Engineer: The target is a bacterial thioredoxin-dependent peroxiredoxin: MTETRLNVGDTAPAFSLADATGNTVSLSDYAGQRVLVYFYPRANTPGCTKEACDFRDSLEELNGLNIAVVGISPDKPEALAKFRDDHDLNFPLLSDPDKSVMTAYGAFGEKKNYGKVVQGVIRSTFLVEPDGTIGQTHYNVKATGHVARVMKGLE

The starting minibinder is: SLEELYEYYEIYRRLRRELRRKRRQRRQQGGGQPTPEEIELQAMIMDLQDIMAEEMDQLAAQQ

The predicted pose of the binder on its target:
């Protein structure tokens, strides 16, 4: 079985995806700073909401470290706009409806849900360095407590 | 599949019953903040709700 997981030091796969307003956001927009790129299965579900709100609540601290946050899911921009507005989210939410970007990051594929092997979004987070290389990988994370663990790993 | 969704829903129901039981026991023993076990059960319930939502999306896309 071939895994498409990224390693520290790999070039981060590029993306150019529509955000909640339909504007294109590209990984190259973050050249020269660190960005946390995270993948989640679906806007406005309880776990995805908890994770997004935790990133929202940490964003001032992250920006103080010159670290941006971008969230990516298969949702269409309209659902992302509602998600942003429902929870006052303050970072870009990007639409990957064909799952090509999340597949390139290894964030889509086989996973186990209570003993069942399914295909789906693998909740994951990547720290992309200013030069575009992967500095950290976090695969198969739980929504609750994840952001706190990421923050601890930064200091 | 619908079969997998039903199985997730049954697990969800069991977790909800256990959480209610833990909350009741805590309140009968003097109350206070949620215990670590209650927090973990709530986290598991939230994860399962996400899983069920994703499965429902996949089933809808098969139409």
């Amino acid at each position: 079985m071939t895994e498409t997981r990224l390693n520290v030091g790999d070039t981060a796969p590029a993306f150019s995806l529509a955000d909640a307003t339909g504007n294109t956001v590209s990984l190259s927009d973050y050249a020269g700073q660190r960005v946390l790129v995270y993948f989640y299965p679906r806007a406005n579900t309880p776990g995805c909401t908890k994770e997004a709100c935790d990133f929202r609540d940490s964003l001032e601290e992250l920006n103080g470290l010159n670290i941006a946050v971008v969230g990516i899911s298969p949702d269409k921009p309209e659902a992302l706009a509602k998600f942003r507005d429902d929870h006052d989210l303050n970072f870009p939410l990007l639409s990957d409806p064909d799952k090509s970007v999340m597949t390139a990051y290894g964030a889509f594929g086989e996973k186990k849900n209570y003993g069942k092997v399914v295909q789906g979004v693998i909740r994951s987070t990547f720290l992309v360095e200013p030069d575009g290389t992967i500095g950290q990988t976090h695969y198969n994370v739980k929504a609750t407590g994840h952001v706190a663990r990421v923050m601890k790993g930064l200091e | 599949s619908l079969e997998e969704l039903y199985e997730y829903y049954e697990i969800y129901r069991r977790l909800r019953r256990e959480l209610r039981r833990k909350r009741r026991q805590r309140r009968q023993q003097g109350g206070g903040q949620p215990t670590p076990e209650e927090i973990e059960l709530q986290a598991m319930i939230m994860d399962l709700q996400d899983i069920m939502a994703e499965e429902m999306d996949q089933l809808a896309a098969q139409q």

How does it sit?

Analyst: All structures and binding effects here are computed predictions, with no experimental measurements behind them. The binder's second helix lies across the target's T45 to C48 stretch, with binder D50, E54 and D57 forming salt bridges to target R123, K111 and R42, respectively. The first helix meets the target's N113, Y114 and K116. This design is our first reference, meaning the best so far.

Engineer: Binder Y8, in the first helix, rests against target N113. What does Y8H do?

Analyst: Computed binding goes down. Histidine hydrogen-bonds to the target's N113 backbone and touches N113 and Y114, while binder D47 gains a hydrogen bond to Y114. These additions don't explain the drop, though the larger tyrosine ring may fit better.

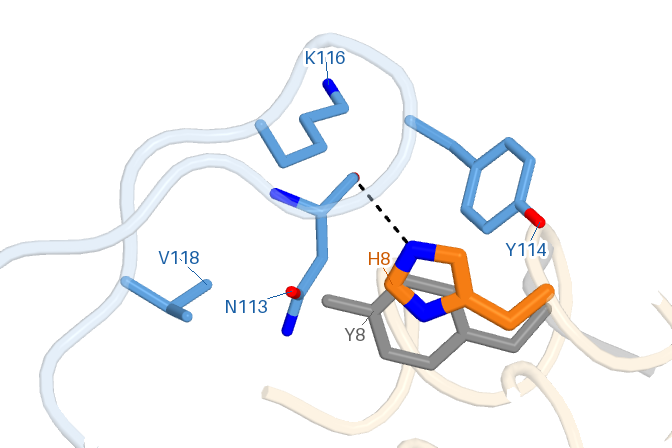
Y8H beside target N113, Y114, K116 and V118, with the old side chain gray, the new one orange and target residues blue. Dashes in these pictures mark polar contacts in a single prediction; the description keeps to bonds found in a majority of the models.

Engineer: Binder D50 hydrogen-bonds to target T45 and the backbone of G47 and C48, besides pairing with R123. What about D50Y?

Analyst: Computed binding goes down sharply, and no reliable pose emerges. A bulky, neutral ring probably cannot replace a compact carboxylate among so many hydrogen-bond donors.

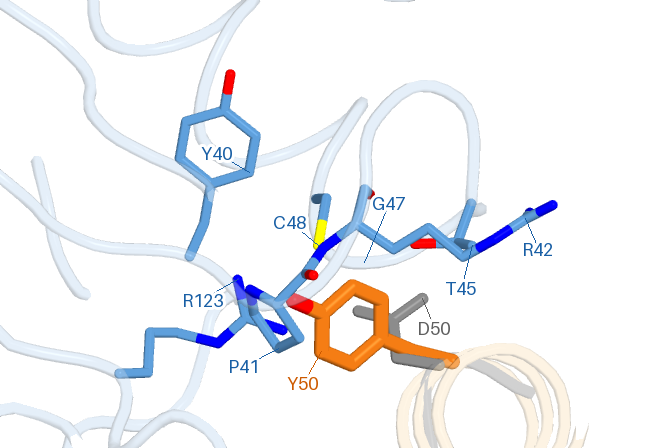
D50Y laid onto the earlier design's pose, near target T45, G47, C48 and R123.

Engineer: And D50N, which puts a similarly sized amide into that network?

Analyst: Again computed binding goes far down, with the binder's placement uncertain. Asparagine lacks the charge and trades an accepting oxygen for a donor, suggesting that size alone is insufficient here.

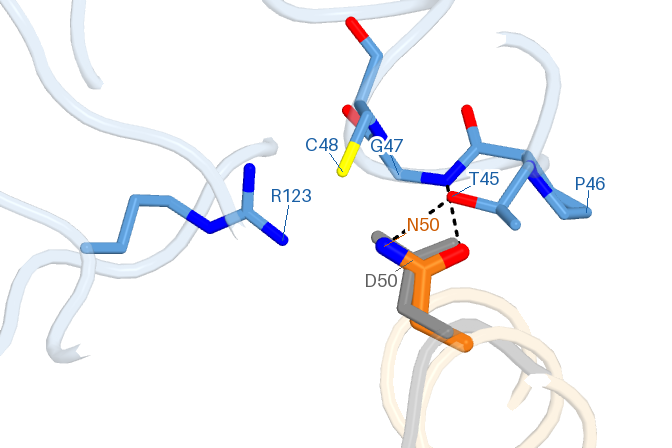
D50N with target T45, P46, G47, C48 and R123.

Engineer: Binder A53, on the second helix, touches target R42 and T45. How does A53W fare?

Analyst: It takes computed binding up and joins the reference. Tryptophan meets the same two residues, probably covering more of their surface, and an indole is well suited to lying against arginine.

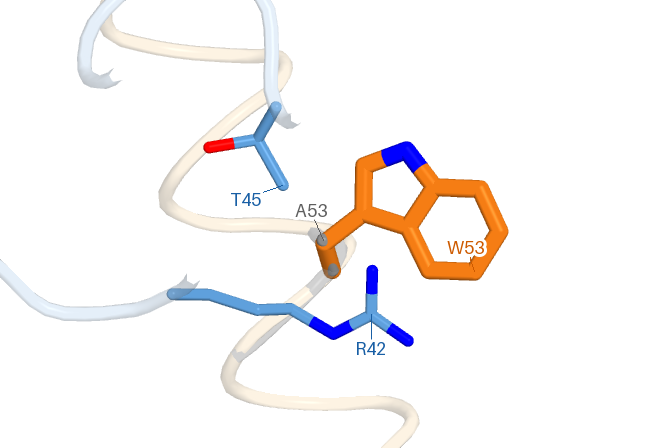
A53W beside target R42 and T45.

Engineer: Take I11V/L15F/A43N. Binder I11 leans on target Y114, L15 only grazes it, and A43 touches target T144.

Analyst: For this variant, computed binding goes down. V11 and F15 both contact Y114, and N43 stays against T144. The contacts offer no clear cause, and no single change can be blamed.

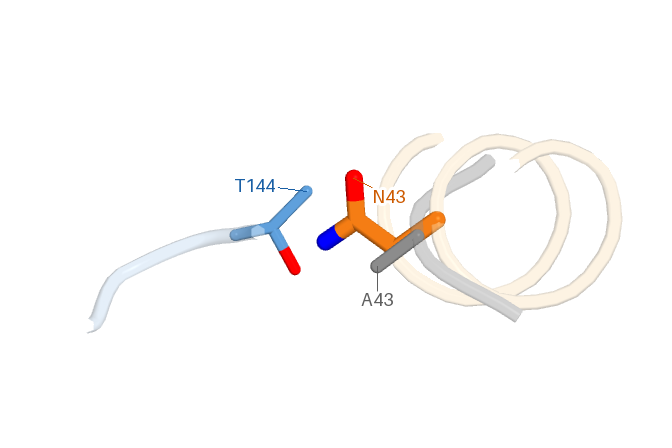
The A43N change beside target T144.

Engineer: Binder E55, in the second helix, has no lasting contact with the target. What happens with E55M?

Analyst: Down goes computed binding. Methionine finds no consistent partner either. Binder Y8 gains contacts with target K116 and the N113 backbone, and E54 with G120, while binder E4 leaves K116. These shifts give no clear explanation.

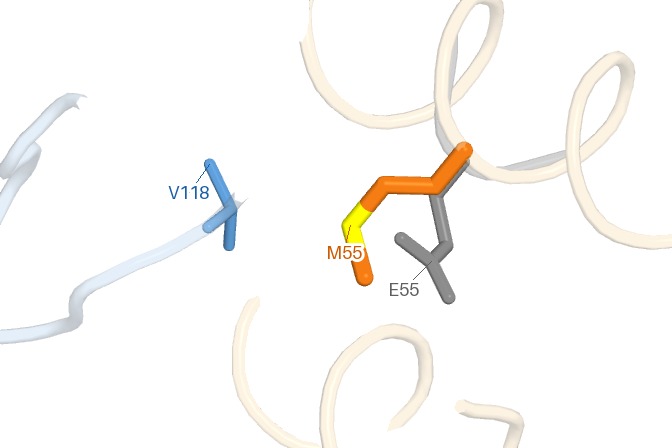
E55M near target V118.

Engineer: In the reference, binder Y8 lies against both N113 and Y114 of the target. What about Y8R?

Analyst: Computed binding goes down steeply. Arginine touches N113 and hydrogen-bonds to its backbone, but loses Y114, and binder E7 loses its salt bridge to target K116. A positive charge near that lysine may be disruptive, on top of losing tyrosine's ring.

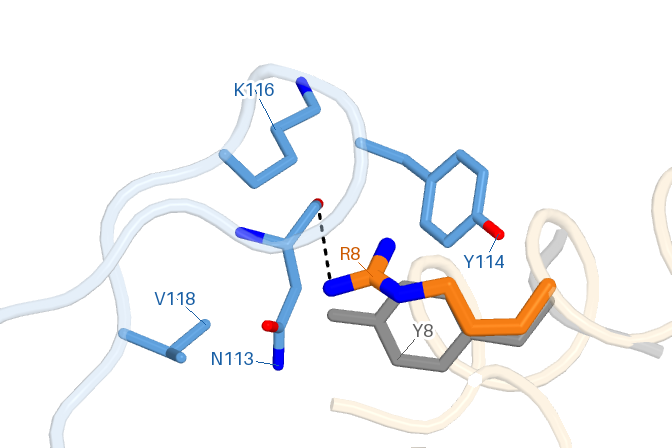
Y8R among target N113, Y114, K116 and V118.

Engineer: Consider Y8N/I11L/L48A. All three original binder residues touch target Y114, and Y8 also meets N113.

Analyst: Computed binding goes a long way down, leaving no dependable pose. Together the changes may strip too much nonpolar surface from around Y114, but their effects can't be separated.

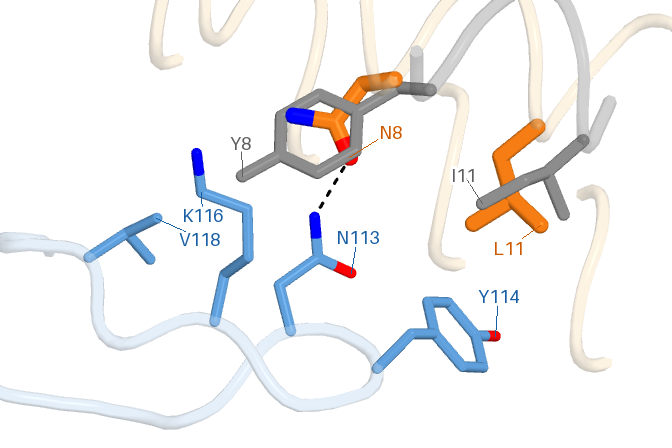
The Y8N and I11L changes near target N113, Y114, K116 and V118.

Engineer: Binder D57 sits against target R42 and forms a salt bridge with it. What does D57I do?

Analyst: It sends computed binding far down. Isoleucine touches R42 but cannot pair with its charge. Binder W53 also loses R42, and E54 loses its bonds to target K111 and V121, although Y8 gains K116. The aspartate seems to steady neighboring contacts.

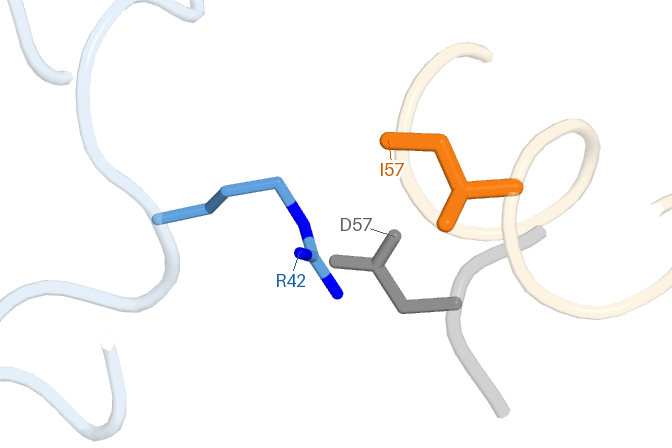
D57I beside target R42.

Engineer: D57K makes that partner of R42 positive. What follows?

Analyst: Computed binding goes down heavily, and the complex has no trustworthy arrangement. Lysine probably repels the arginine that aspartate attracts.

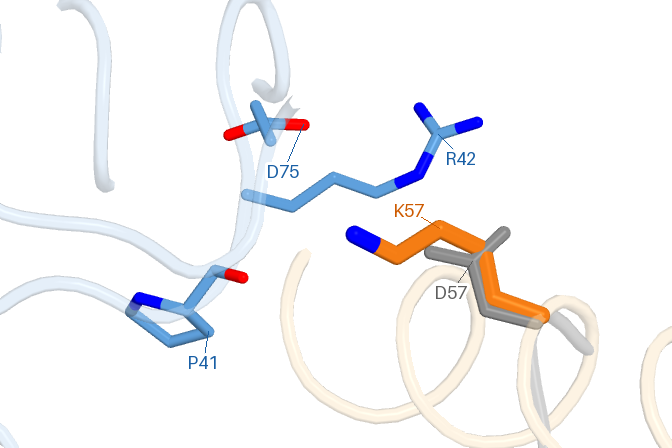
D57K laid onto the earlier design's pose, near target P41, R42 and D75.

Engineer: Binder E54 pairs with target K111 and hydrogen-bonds to the V121 backbone. How about E54D?

Analyst: By a wide margin, computed binding goes down, with no settled pose. The charge is unchanged, so the likely problem is reach: aspartate is one carbon shorter.

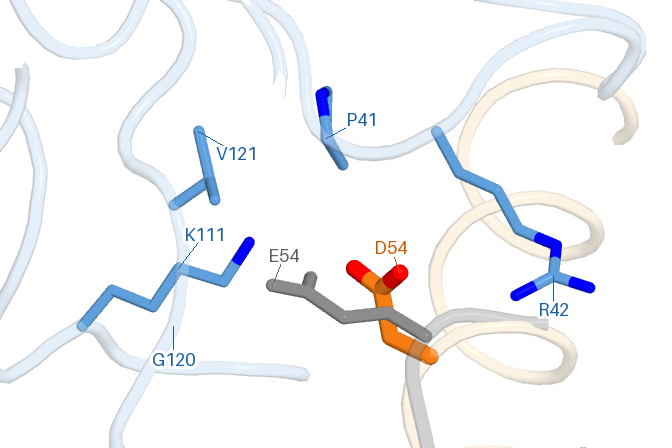
E54D with target P41, R42, K111, G120 and V121.

Engineer: What about Y8D/I11L/I51H? Binder Y8 touches target N113 and Y114, I11 touches Y114, and I51, in the second helix, touches N113.

Analyst: Together they bring computed binding down. D8 hydrogen-bonds to N113 but leaves Y114, L11 keeps Y114, and H51 meets N113 and V118. The binder's M44 backbone gains a hydrogen bond to Y114 and D50 packs against T45, while E4 loses K116. Losing Y8's ring could contribute, as in the other variants there, but this one doesn't isolate it.

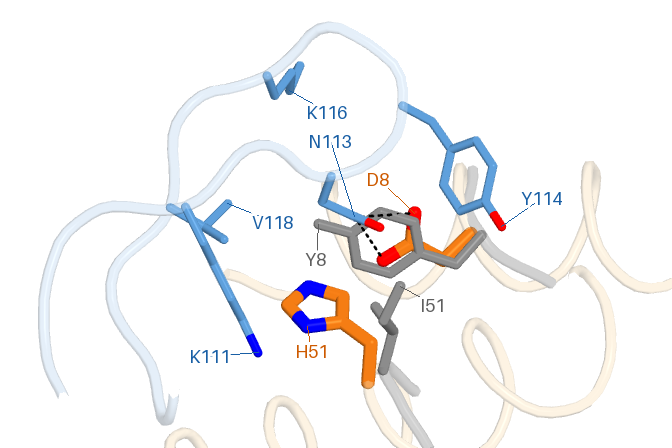
The Y8D and I51H changes among target K111, N113, Y114, K116 and V118.

Engineer: D57E lengthens the binder acid that pairs with target R42. What is the result?

Analyst: Computed binding goes down a great deal. The salt bridge survives, but binder W53 loses R42 and E54 loses its hydrogen bond to the target's V121 backbone. Alongside the other changes at 57, this suggests that both charge and length matter.

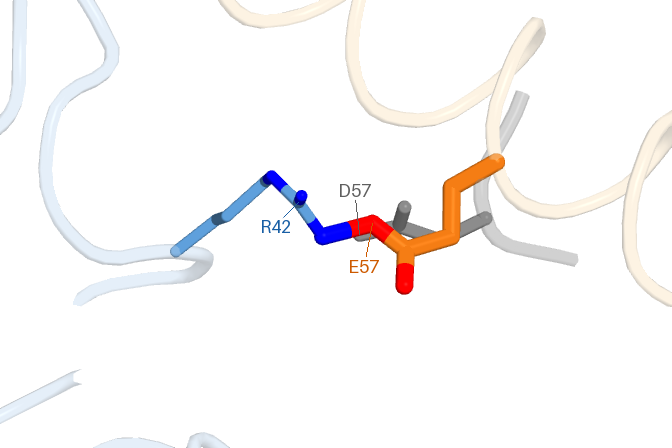
D57E beside target R42.

Engineer: Binder E4, near the start of the first helix, lies against target K116. What does E4I do?

Analyst: Computed binding goes up, and this variant, which retains A53W, becomes the reference. Isoleucine also contacts K116. It may suit the lysine's hydrocarbon stem better than glutamate, which touches it without a salt bridge.

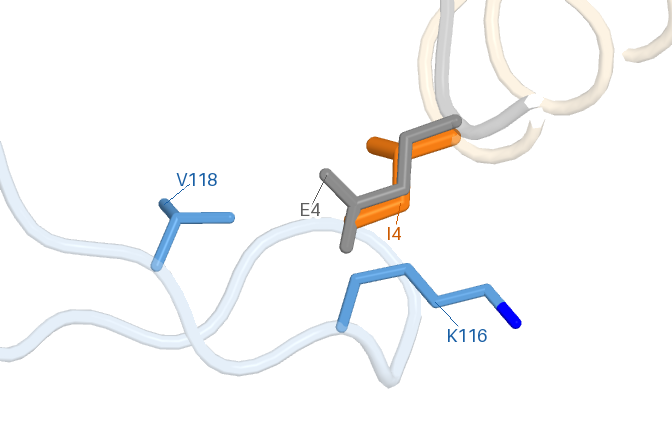
E4I near target K116 and V118.

Engineer: Now A43S/I51S/E55M. Binder A43 touches target T144, I51 touches N113, and E55 just brushes V118.

Analyst: With these, computed binding goes up, so all three enter the reference. S43 stays against T144, S51 hydrogen-bonds to N113, and M55 settles onto V118. Binder I4 also reaches V118, E40 pairs with target K142, and D50 packs against T45. E55M alone lowers computed binding in the earlier setting, so its effect may depend on its neighbors, perhaps through a nonpolar patch shared with I4. No single change can take the credit.

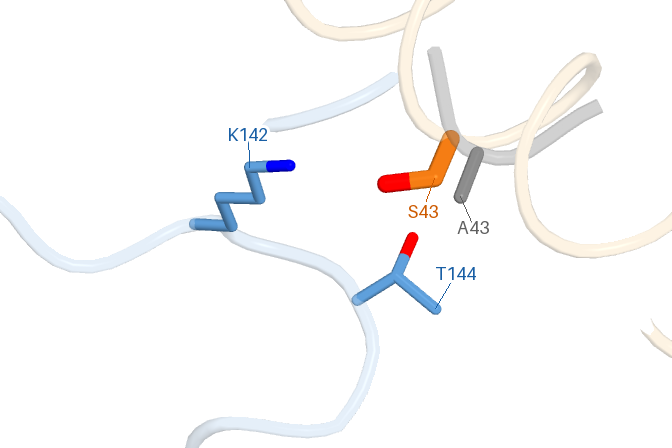
The A43S change near target K142 and T144.

Engineer: Binder L59, late in the second helix, makes no regular target contact. What about L59I?

Analyst: Computed binding stays about level, and the reference stands. Isoleucine remains clear of the target too, which probably explains the indifference.

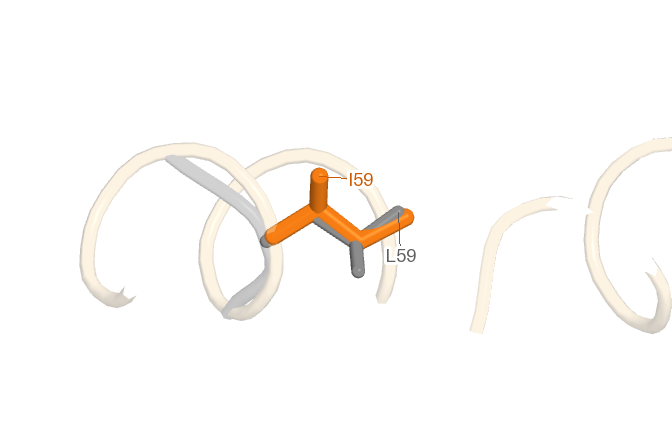
L59I, with no target residue close enough to be drawn.

Engineer: Which design comes out best overall?

Analyst: The one carrying E4I/A43S/I51S/A53W/E55M. Its computed binding is far above the start's, and its interface is confidently predicted: SLEILYEYYEIYRRLRRELRRKRRQRRQQGGGQPTPEEIELQSMIMDLQDSMWEMMDQLAAQQ

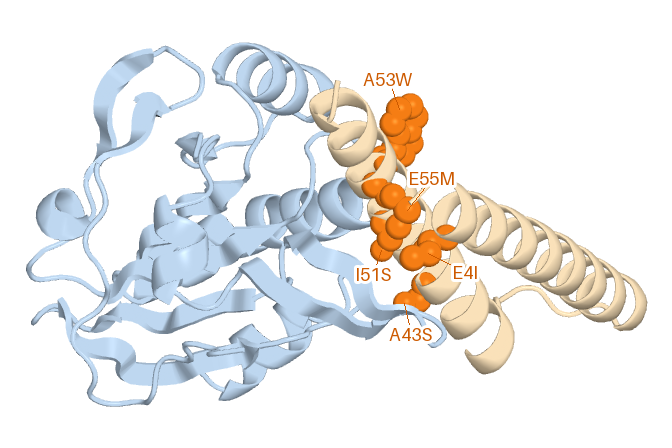
The final complex, with the target pale blue, the binder pale orange and side chains that differ from the start as orange spheres.

Engineer: So what does this target want from a binder?

Analyst: The predictions favor three precisely sized acids on the second helix: D50 for the target's T45 to C48 stretch and R123, E54 for K111 and the V121 backbone, and D57 for R42. Around them, they favor tryptophan at binder position 53 over target R42 and T45, isoleucine at 4 against K116, and tyrosine at 8 beside N113. Nonpolar I11 and L48 remain against target Y114, though neither is changed alone. S43, S51 and M55 are supported only as a set.

The predictions argue against neutralizing D50 or D57, resizing any of the three acids, placing positive charges at 8 or 57, and thinning the packing around Y114. Even a change that keeps a salt bridge or adds a hydrogen bond can lower computed binding, so the surrounding contacts need checking too.